Engineer: Which surface does this 80-residue minibinder cover on its target, bacterial sporulation initiation phosphotransferase F?

The target is: MRVLIVDDDEQIRALLQEVMEWAGFNVAVAENGRVAMRLQEQRPADLVITDLIMPEQEGLETITSLKRIYKDIKIIAISGGGRIGPEAYLPAALELGADRIFSKPFDVQEIVDAVKALLEMP

The starting binder is: MREAFRRMRQMSPREAKVAAERLIAELDRQPLSEAELDEFQRQIFAFYNEMAGDPIITQTATMMMRALARGERAYRARLQ

Modelled complex:
């Protein structure tokens, strides 16, 4: 099972990569939606974890594109918990097809559990 | 190791990073049992979940996850 992590925060990308690899997944990382779409074309992931607030392509656009192109793809959306707050972005992500949503800071075990549940693993 | 993590939760992010580096060095010097690896994983997740907000905490959790991965590989190698 392959997981793609899309986040412009290098530290979050590194942490999630280590956690998902520890959980037994093959992991690719992307710093923005454009790189993510290119990587997905090359080696499709079964699940994408994407931040919603990114400089080059909004996470919502990434969700829309992934769901349009990849019918069975699972999507976990994460919103950066900056001063603005993610309240508008997370409900929109669900409407656009995200299967689960989380805010930062997130509970690491809950994300691992959500990935396993969405990919139907024990 | 529970006491080390309890102390780290009461430190500044920079102090916690230094303490984590010391813990990692100690753990790398010895084979860890399956139970110790399980406890390490639980403590890393709890540490991050409680302390998150500072990039130093995220970096520290990543370092500890890498140490966990090394310990798990060593454990599996002993089973083969």
């Amino acid at each position: 099972m392959r997981v793609l992590i899309v986040d412009d925060d290098e530290q979050i990308r590194a942490l999630l990569q280590e956690v998902m690899e520890w959980a037994g997944f093959n992991v690719a990382v992307a710093e923005n939606g454009r790189v993510a779409m290119r990587l997905q074309e090359q080696r499709p992931a079964d699940l994408v974890i994407t931040d919603l607030i990114m400089p080059e392509q909004e996470g919502l656009e990434t969700i829309t594109s992934l769901k349009r192109i990849y019918k069975d793809i699972k999507i976990i959306a994460i919103s950066g918990g900056g001063r603005i707050g993610p309240e508008a972005y997370l409900p929109a992500a669900l409407e656009l097809g995200a299967d689960r949503i989380f805010s930062k800071p997130f509970d690491v075990q809950e994300i691992v559990d959500a990935v396993k549940a969405l990919l139907e693993m024990p | 190791m529970r006491e080390a993590f309890r102390r780290m939760r009461q430190m500044s992010p920079r102090e916690a990073k230094v303490a984590a580096e010391r813990l990692i060095a100690e753990l790398d010097r010895q084979p860890l049992s399956e139970a110790e690896l399980d406890e390490f994983q639980r403590q890393i997740f709890a540490f991050y979940n409680e302390m998150a907000g500072d990039p130093i905490i995220t970096q520290t959790a990543t370092m500890m996850m890498r140490a966990l991965a090394r310990g798990e590989r060593a454990y599996r190698a002993r089973l083969q």

Analyst: Binder helices 3 and 4 cover the target's helical stretch from Gln11 to Trp22 and a neighboring patch from Phe106 to Gln109. All the complexes are computed models, and the binding outcomes are predicted from them, not measured.

Engineer: Binder Thr58 rests on target Gln11, Ile12 and Leu15, and binder Arg66 forms a salt bridge with target Glu18. Is T58H with R66N likely to make the binder stickier?

Analyst: No, likely far less sticky. No reliable pose emerges. Histidine's bulk or the missing charge could be responsible, but their effects can't be separated.

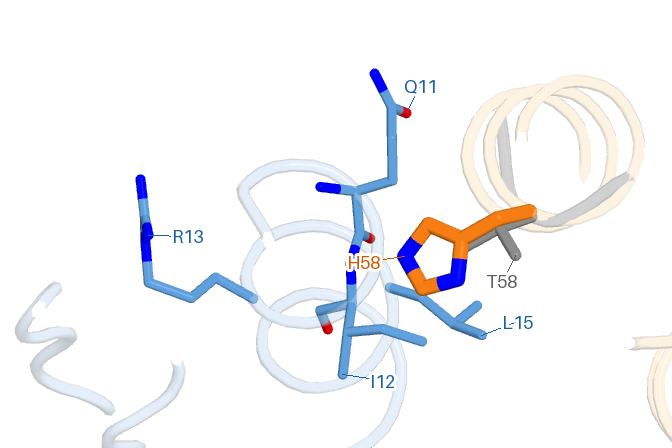
T58H overlaid on the earlier pose, with the old side chain gray, the new one orange, and target Gln11, Ile12, Arg13 and Leu15 blue. Dashes in these pictures mark polar contacts in a single prediction; the text goes by what most predictions agree on, which may be fewer bonds.

Engineer: Binder Leu68 leans against target Trp22. Gain, loss or no change from L68M?

Analyst: A predicted loss. Methionine still meets Trp22, but its longer, more flexible chain may fit less comfortably.

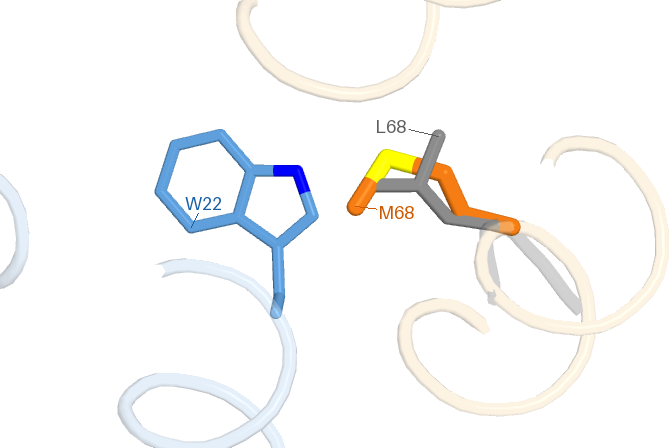
L68M beside target Trp22.

Engineer: Binder Asp28, on helix 2, has no lasting target contact. Does the D28E mutant bind more tightly than the current lead?

Analyst: No, predicted binding is essentially unchanged. Glutamate keeps the charge and also stays off the interface. Asp28 remains.

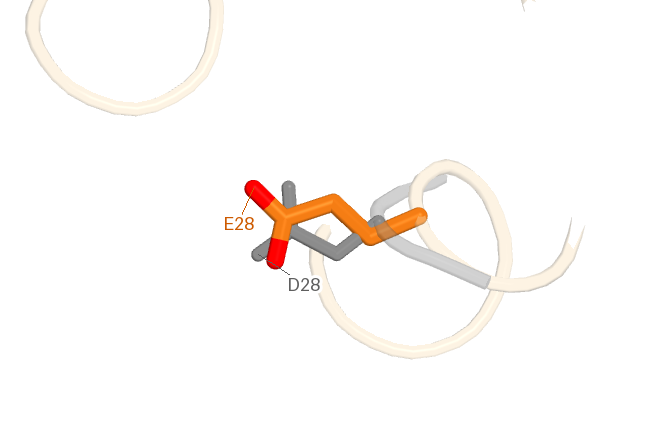
D28E, with no target residue close enough to draw.

Engineer: Binder Asn49 hydrogen-bonds to target Asp107 and the backbone of target Val108, while binder Arg66 pairs with target Glu18. Is N49T with R66E likely to be stickier?

Analyst: No, likely much less sticky, with no dependable placement. Threonine may miss those bonds and glutamate may repel Glu18, though neither mutation is isolated.

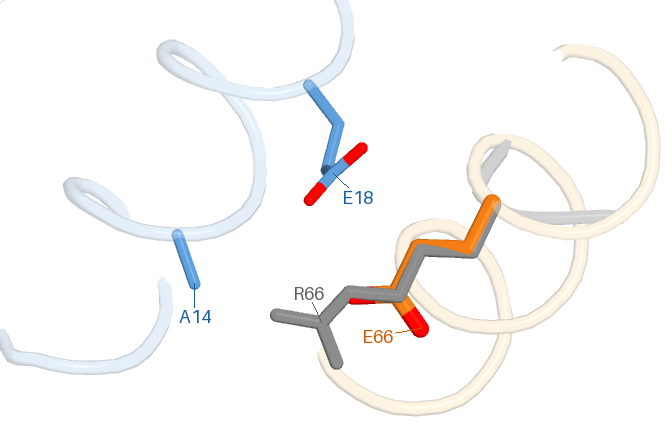
R66E overlaid on the earlier pose, near target Ala14 and Glu18.

Engineer: Binder Met65 nestles among target Glu18, Val19 and Trp22. Gain, loss or no change from M65S?

Analyst: A large predicted loss. The pose becomes uncertain, probably because small, polar serine leaves a mostly hydrophobic space unfilled.

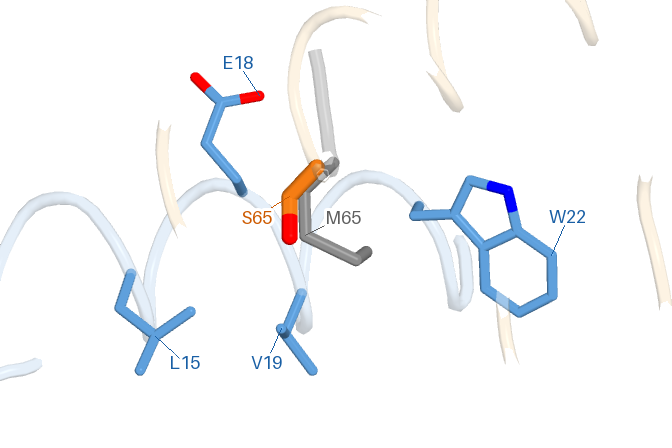
M65S with target Leu15, Glu18, Val19 and Trp22.

Engineer: Binder Phe45 contacts target Val19, Trp22, Val108 and Gln109. Does F45M tighten binding?

Analyst: No, modelled binding is far weaker, and the binder has no settled position. The broad ring probably spans both target segments in a way methionine can't.

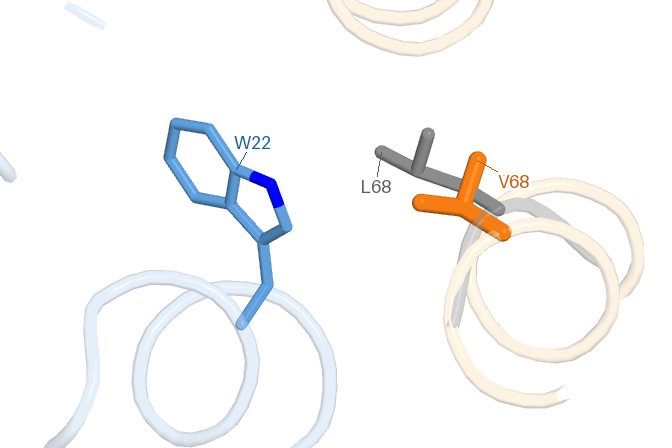
L68V beside target Trp22.

Engineer: Before leaving helix 4's aromatic neighbor, consider binder Leu68 against target Trp22 again.

Analyst: That mutant comes before F45M, so F45M is judged against whichever design leads after it.

Engineer: Then does L68V bind more tightly than the starting binder?

Analyst: Yes, it is predicted to, and it becomes the current lead, the one F45M falls short of. Valine only grazes Trp22, binder Met65 loses contact with target Glu18, and binder Glu72 loses its hydrogen bond to Trp22. Those contacts don't explain the gain, though a shorter side chain may ease crowding.

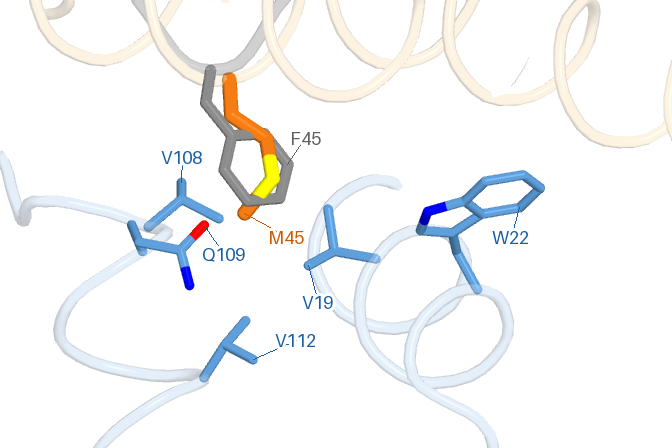
F45M with target Val19, Trp22, Val108 and Gln109.

Engineer: Binder Tyr48 lies against target Leu15, Phe106 and Val108. Gain, loss or no change from Y48I?

Analyst: A large predicted loss, with no trustworthy pose. Isoleucine is hydrophobic, but presumably lacks the ring's reach and flat face.

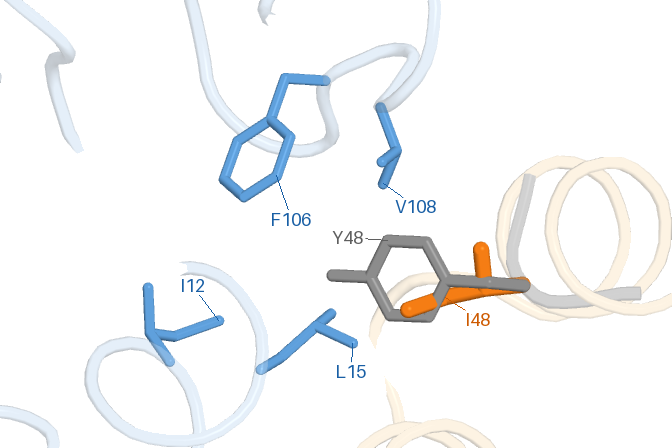
Y48I with target Ile12, Leu15, Phe106 and Val108.

Engineer: Binder Asn49 bonds to the target's Asp107 and Val108 backbone. Does the N49Y mutant bind more tightly?

Analyst: No, computed binding is far weaker, and the placement is unresolved. Tyrosine is probably too large to reproduce asparagine's close hydrogen bonds.

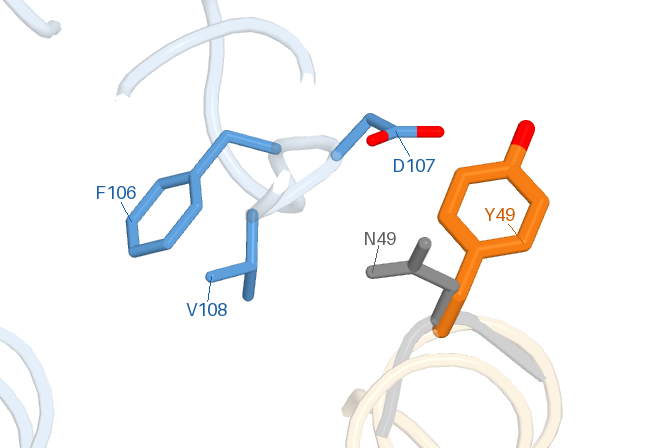
N49Y overlaid on the earlier pose, near target Phe106, Asp107 and Val108.

Engineer: On binder helix 3, Gln41 touches target Trp22, while binder Glu50 has no steady target partner. Is Q41R with E50V likely to be stickier?

Analyst: Yes, likely stickier, and both join the current lead. Arg41 keeps the Trp22 contact and adds a hydrogen bond to target Gln109, while Val50 stays off the interface. That bond may help, but neither mutation can take sole credit.

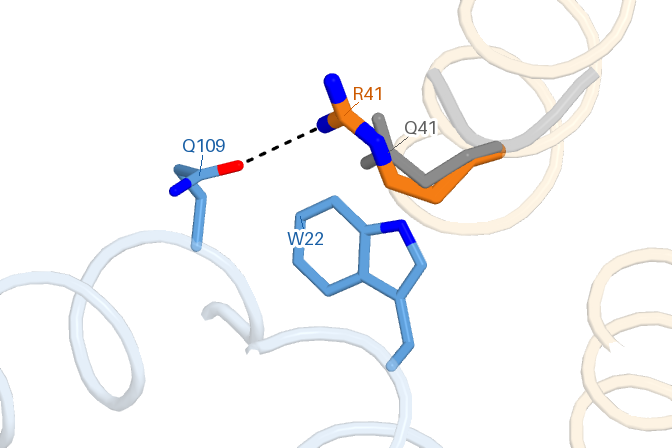
Q41R with target Trp22 and Gln109.

Engineer: Binder Ala69, on helix 4, makes no consistent target contact. Gain, loss or no change from A69R?

Analyst: A predicted gain, which is carried forward. Arginine forms salt bridges with target Glu18 and Glu21 and lies against target Glu21 and Trp22. Its length and charge seem to suit this acidic edge.

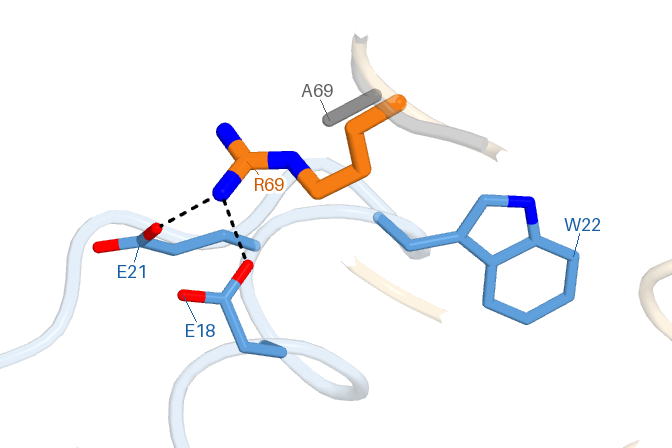
A69R with target Glu18, Glu21 and Trp22.

Engineer: Binder Thr62 touches target Ala14 and Leu15 and hydrogen-bonds to the latter's backbone. Does T62K bind more tightly than the current lead?

Analyst: No, predicted binding is much weaker. Lysine keeps the packing, and binder Ala61 settles onto Leu15, but the hydrogen bond disappears, which is the likely cost.

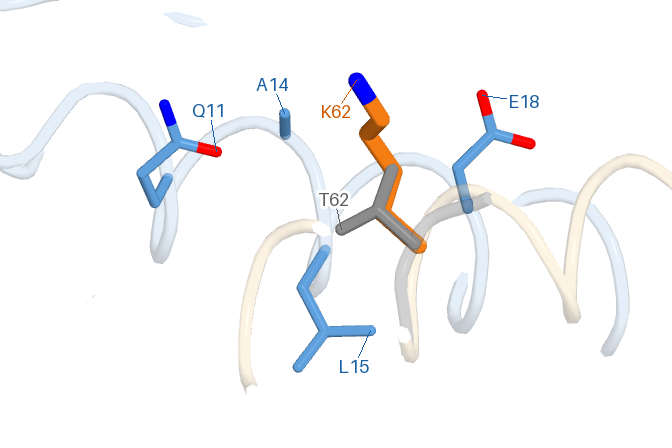
T62K with target Gln11, Ala14, Leu15 and Glu18.

Engineer: Binder Ala61 just brushes target Leu15, and binder Arg69 engages target Glu18, Glu21 and Trp22. Is A61K with R69L likely to be stickier?

Analyst: No, likely far less sticky, without a clear pose. Lysine may crowd Leu15, and leucine can't form salt bridges. Either or both could matter.

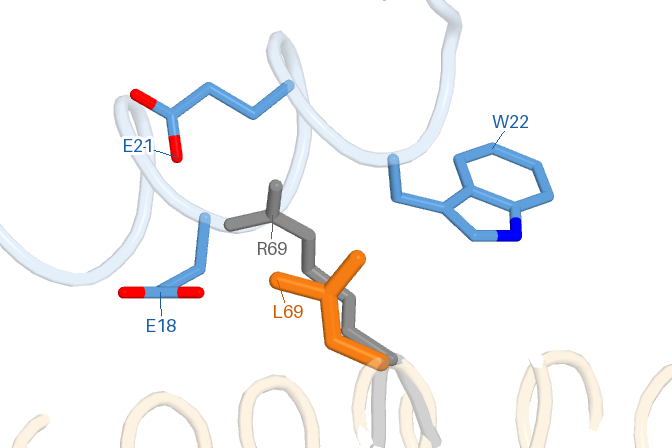
R69L overlaid on the earlier pose, near target Glu18, Glu21 and Trp22.

Engineer: Back at binder Thr62, bonded to target Leu15's backbone, is T62V a gain, a loss or no change?

Analyst: A large computed loss. Valine touches target Ala14 and Leu15 without that bond. Binder Arg41 also loses its bond to target Gln109, and binder Arg69 its packing against target Glu21 and Trp22. Since valine resembles threonine in shape, the hydroxyl looks important.

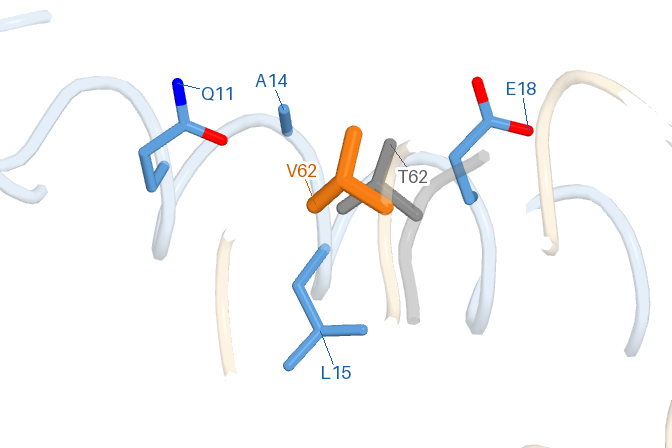
T62V with target Gln11, Ala14, Leu15 and Glu18.

Engineer: Binder Arg69 bridges target Glu18 and Glu21 and touches target Trp22. Does R69K tighten binding?

Analyst: No, expected binding is about the same, so arginine stays. Lysine gives up packing against Glu21 but keeps the salt bridges and the Trp22 contact, suggesting either positive side chain serves.

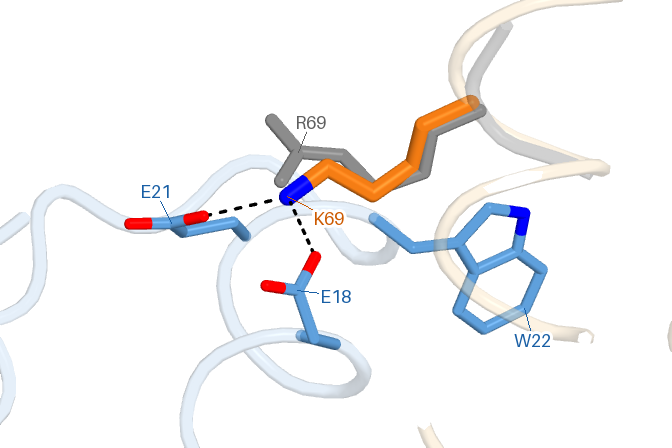
R69K with target Glu18, Glu21 and Trp22.

Engineer: Starting from those same arginine contacts, is R69M likely to make the binder stickier?

Analyst: No, likely much less sticky. Methionine rests on target Glu21 and Trp22 but forms no salt bridges. Set beside lysine, this points to charge as the main benefit.

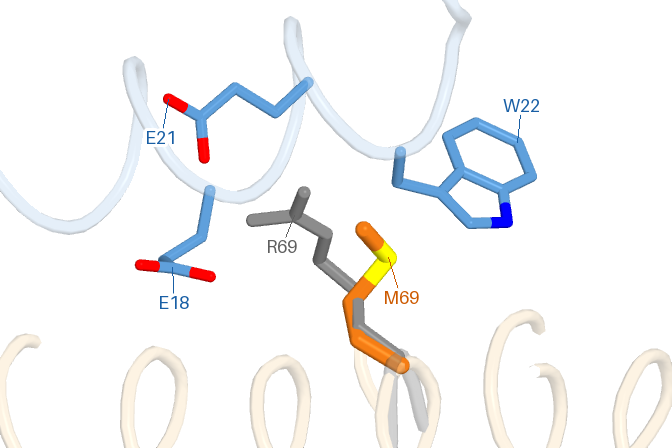
R69M with target Glu18, Glu21 and Trp22.

Engineer: Binder Ala61 scarcely reaches target Leu15. Gain, loss or no change from A61L?

Analyst: A large predicted loss. Leucine presses against Leu15, but binder Asn49 loses its bond to target Val108's backbone, and binder Met65 loses target Val19. The added bulk may wedge the surfaces apart.

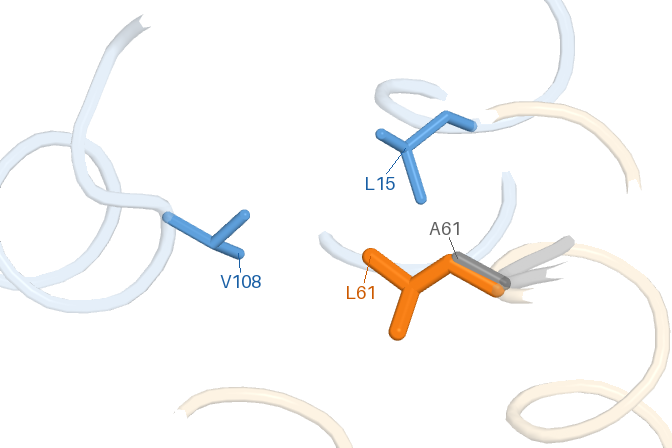
A61L with target Leu15 and Val108.

Engineer: Which design comes out best?

Analyst: The one carrying Q41R, E50V, L68V and A69R. It is predicted to bind far better than the start, with a confidently modelled interface in which binder Glu72 again hydrogen-bonds to target Trp22.

Its sequence is: MREAFRRMRQMSPREAKVAAERLIAELDRQPLSEAELDEFRRQIFAFYNVMAGDPIITQTATMMMRAVRRGERAYRARLQ

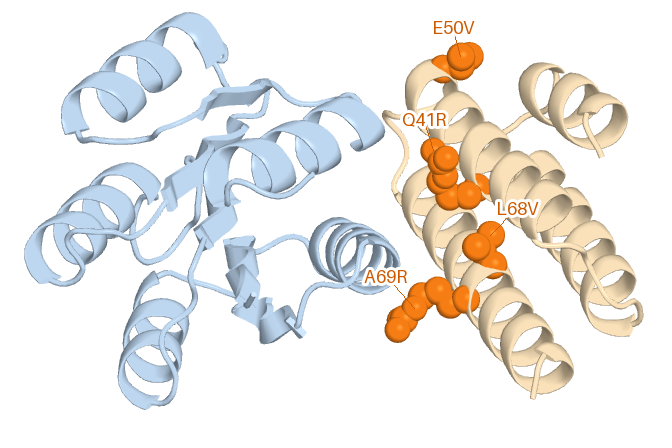
The whole final complex, with the target pale blue, the binder pale orange and the side chains that differ from the start as orange spheres.

Engineer: So what does this target want from a binder?

Analyst: The predictions favor a hydrophobic center, with the binder's aromatic Phe45 and Tyr48 and its long Met65 covering target Leu15, Val19, Trp22 and Val108. Around it they favor compact hydrogen bonders, binder Asn49 and Thr62, and arginine or lysine at binder position 69 facing target Glu18 and Glu21. Binder Arg41, Thr58 and Arg66 also sit in the interface, though their mutations come only in pairs.

Smaller side chains fare better at two binder positions, with alanine favored at 61 and valine at 68. The predictions argue against adding bulk there, replacing the rings with aliphatic chains, shrinking Met65, or trading a hydrogen bond or salt bridge for packing alone.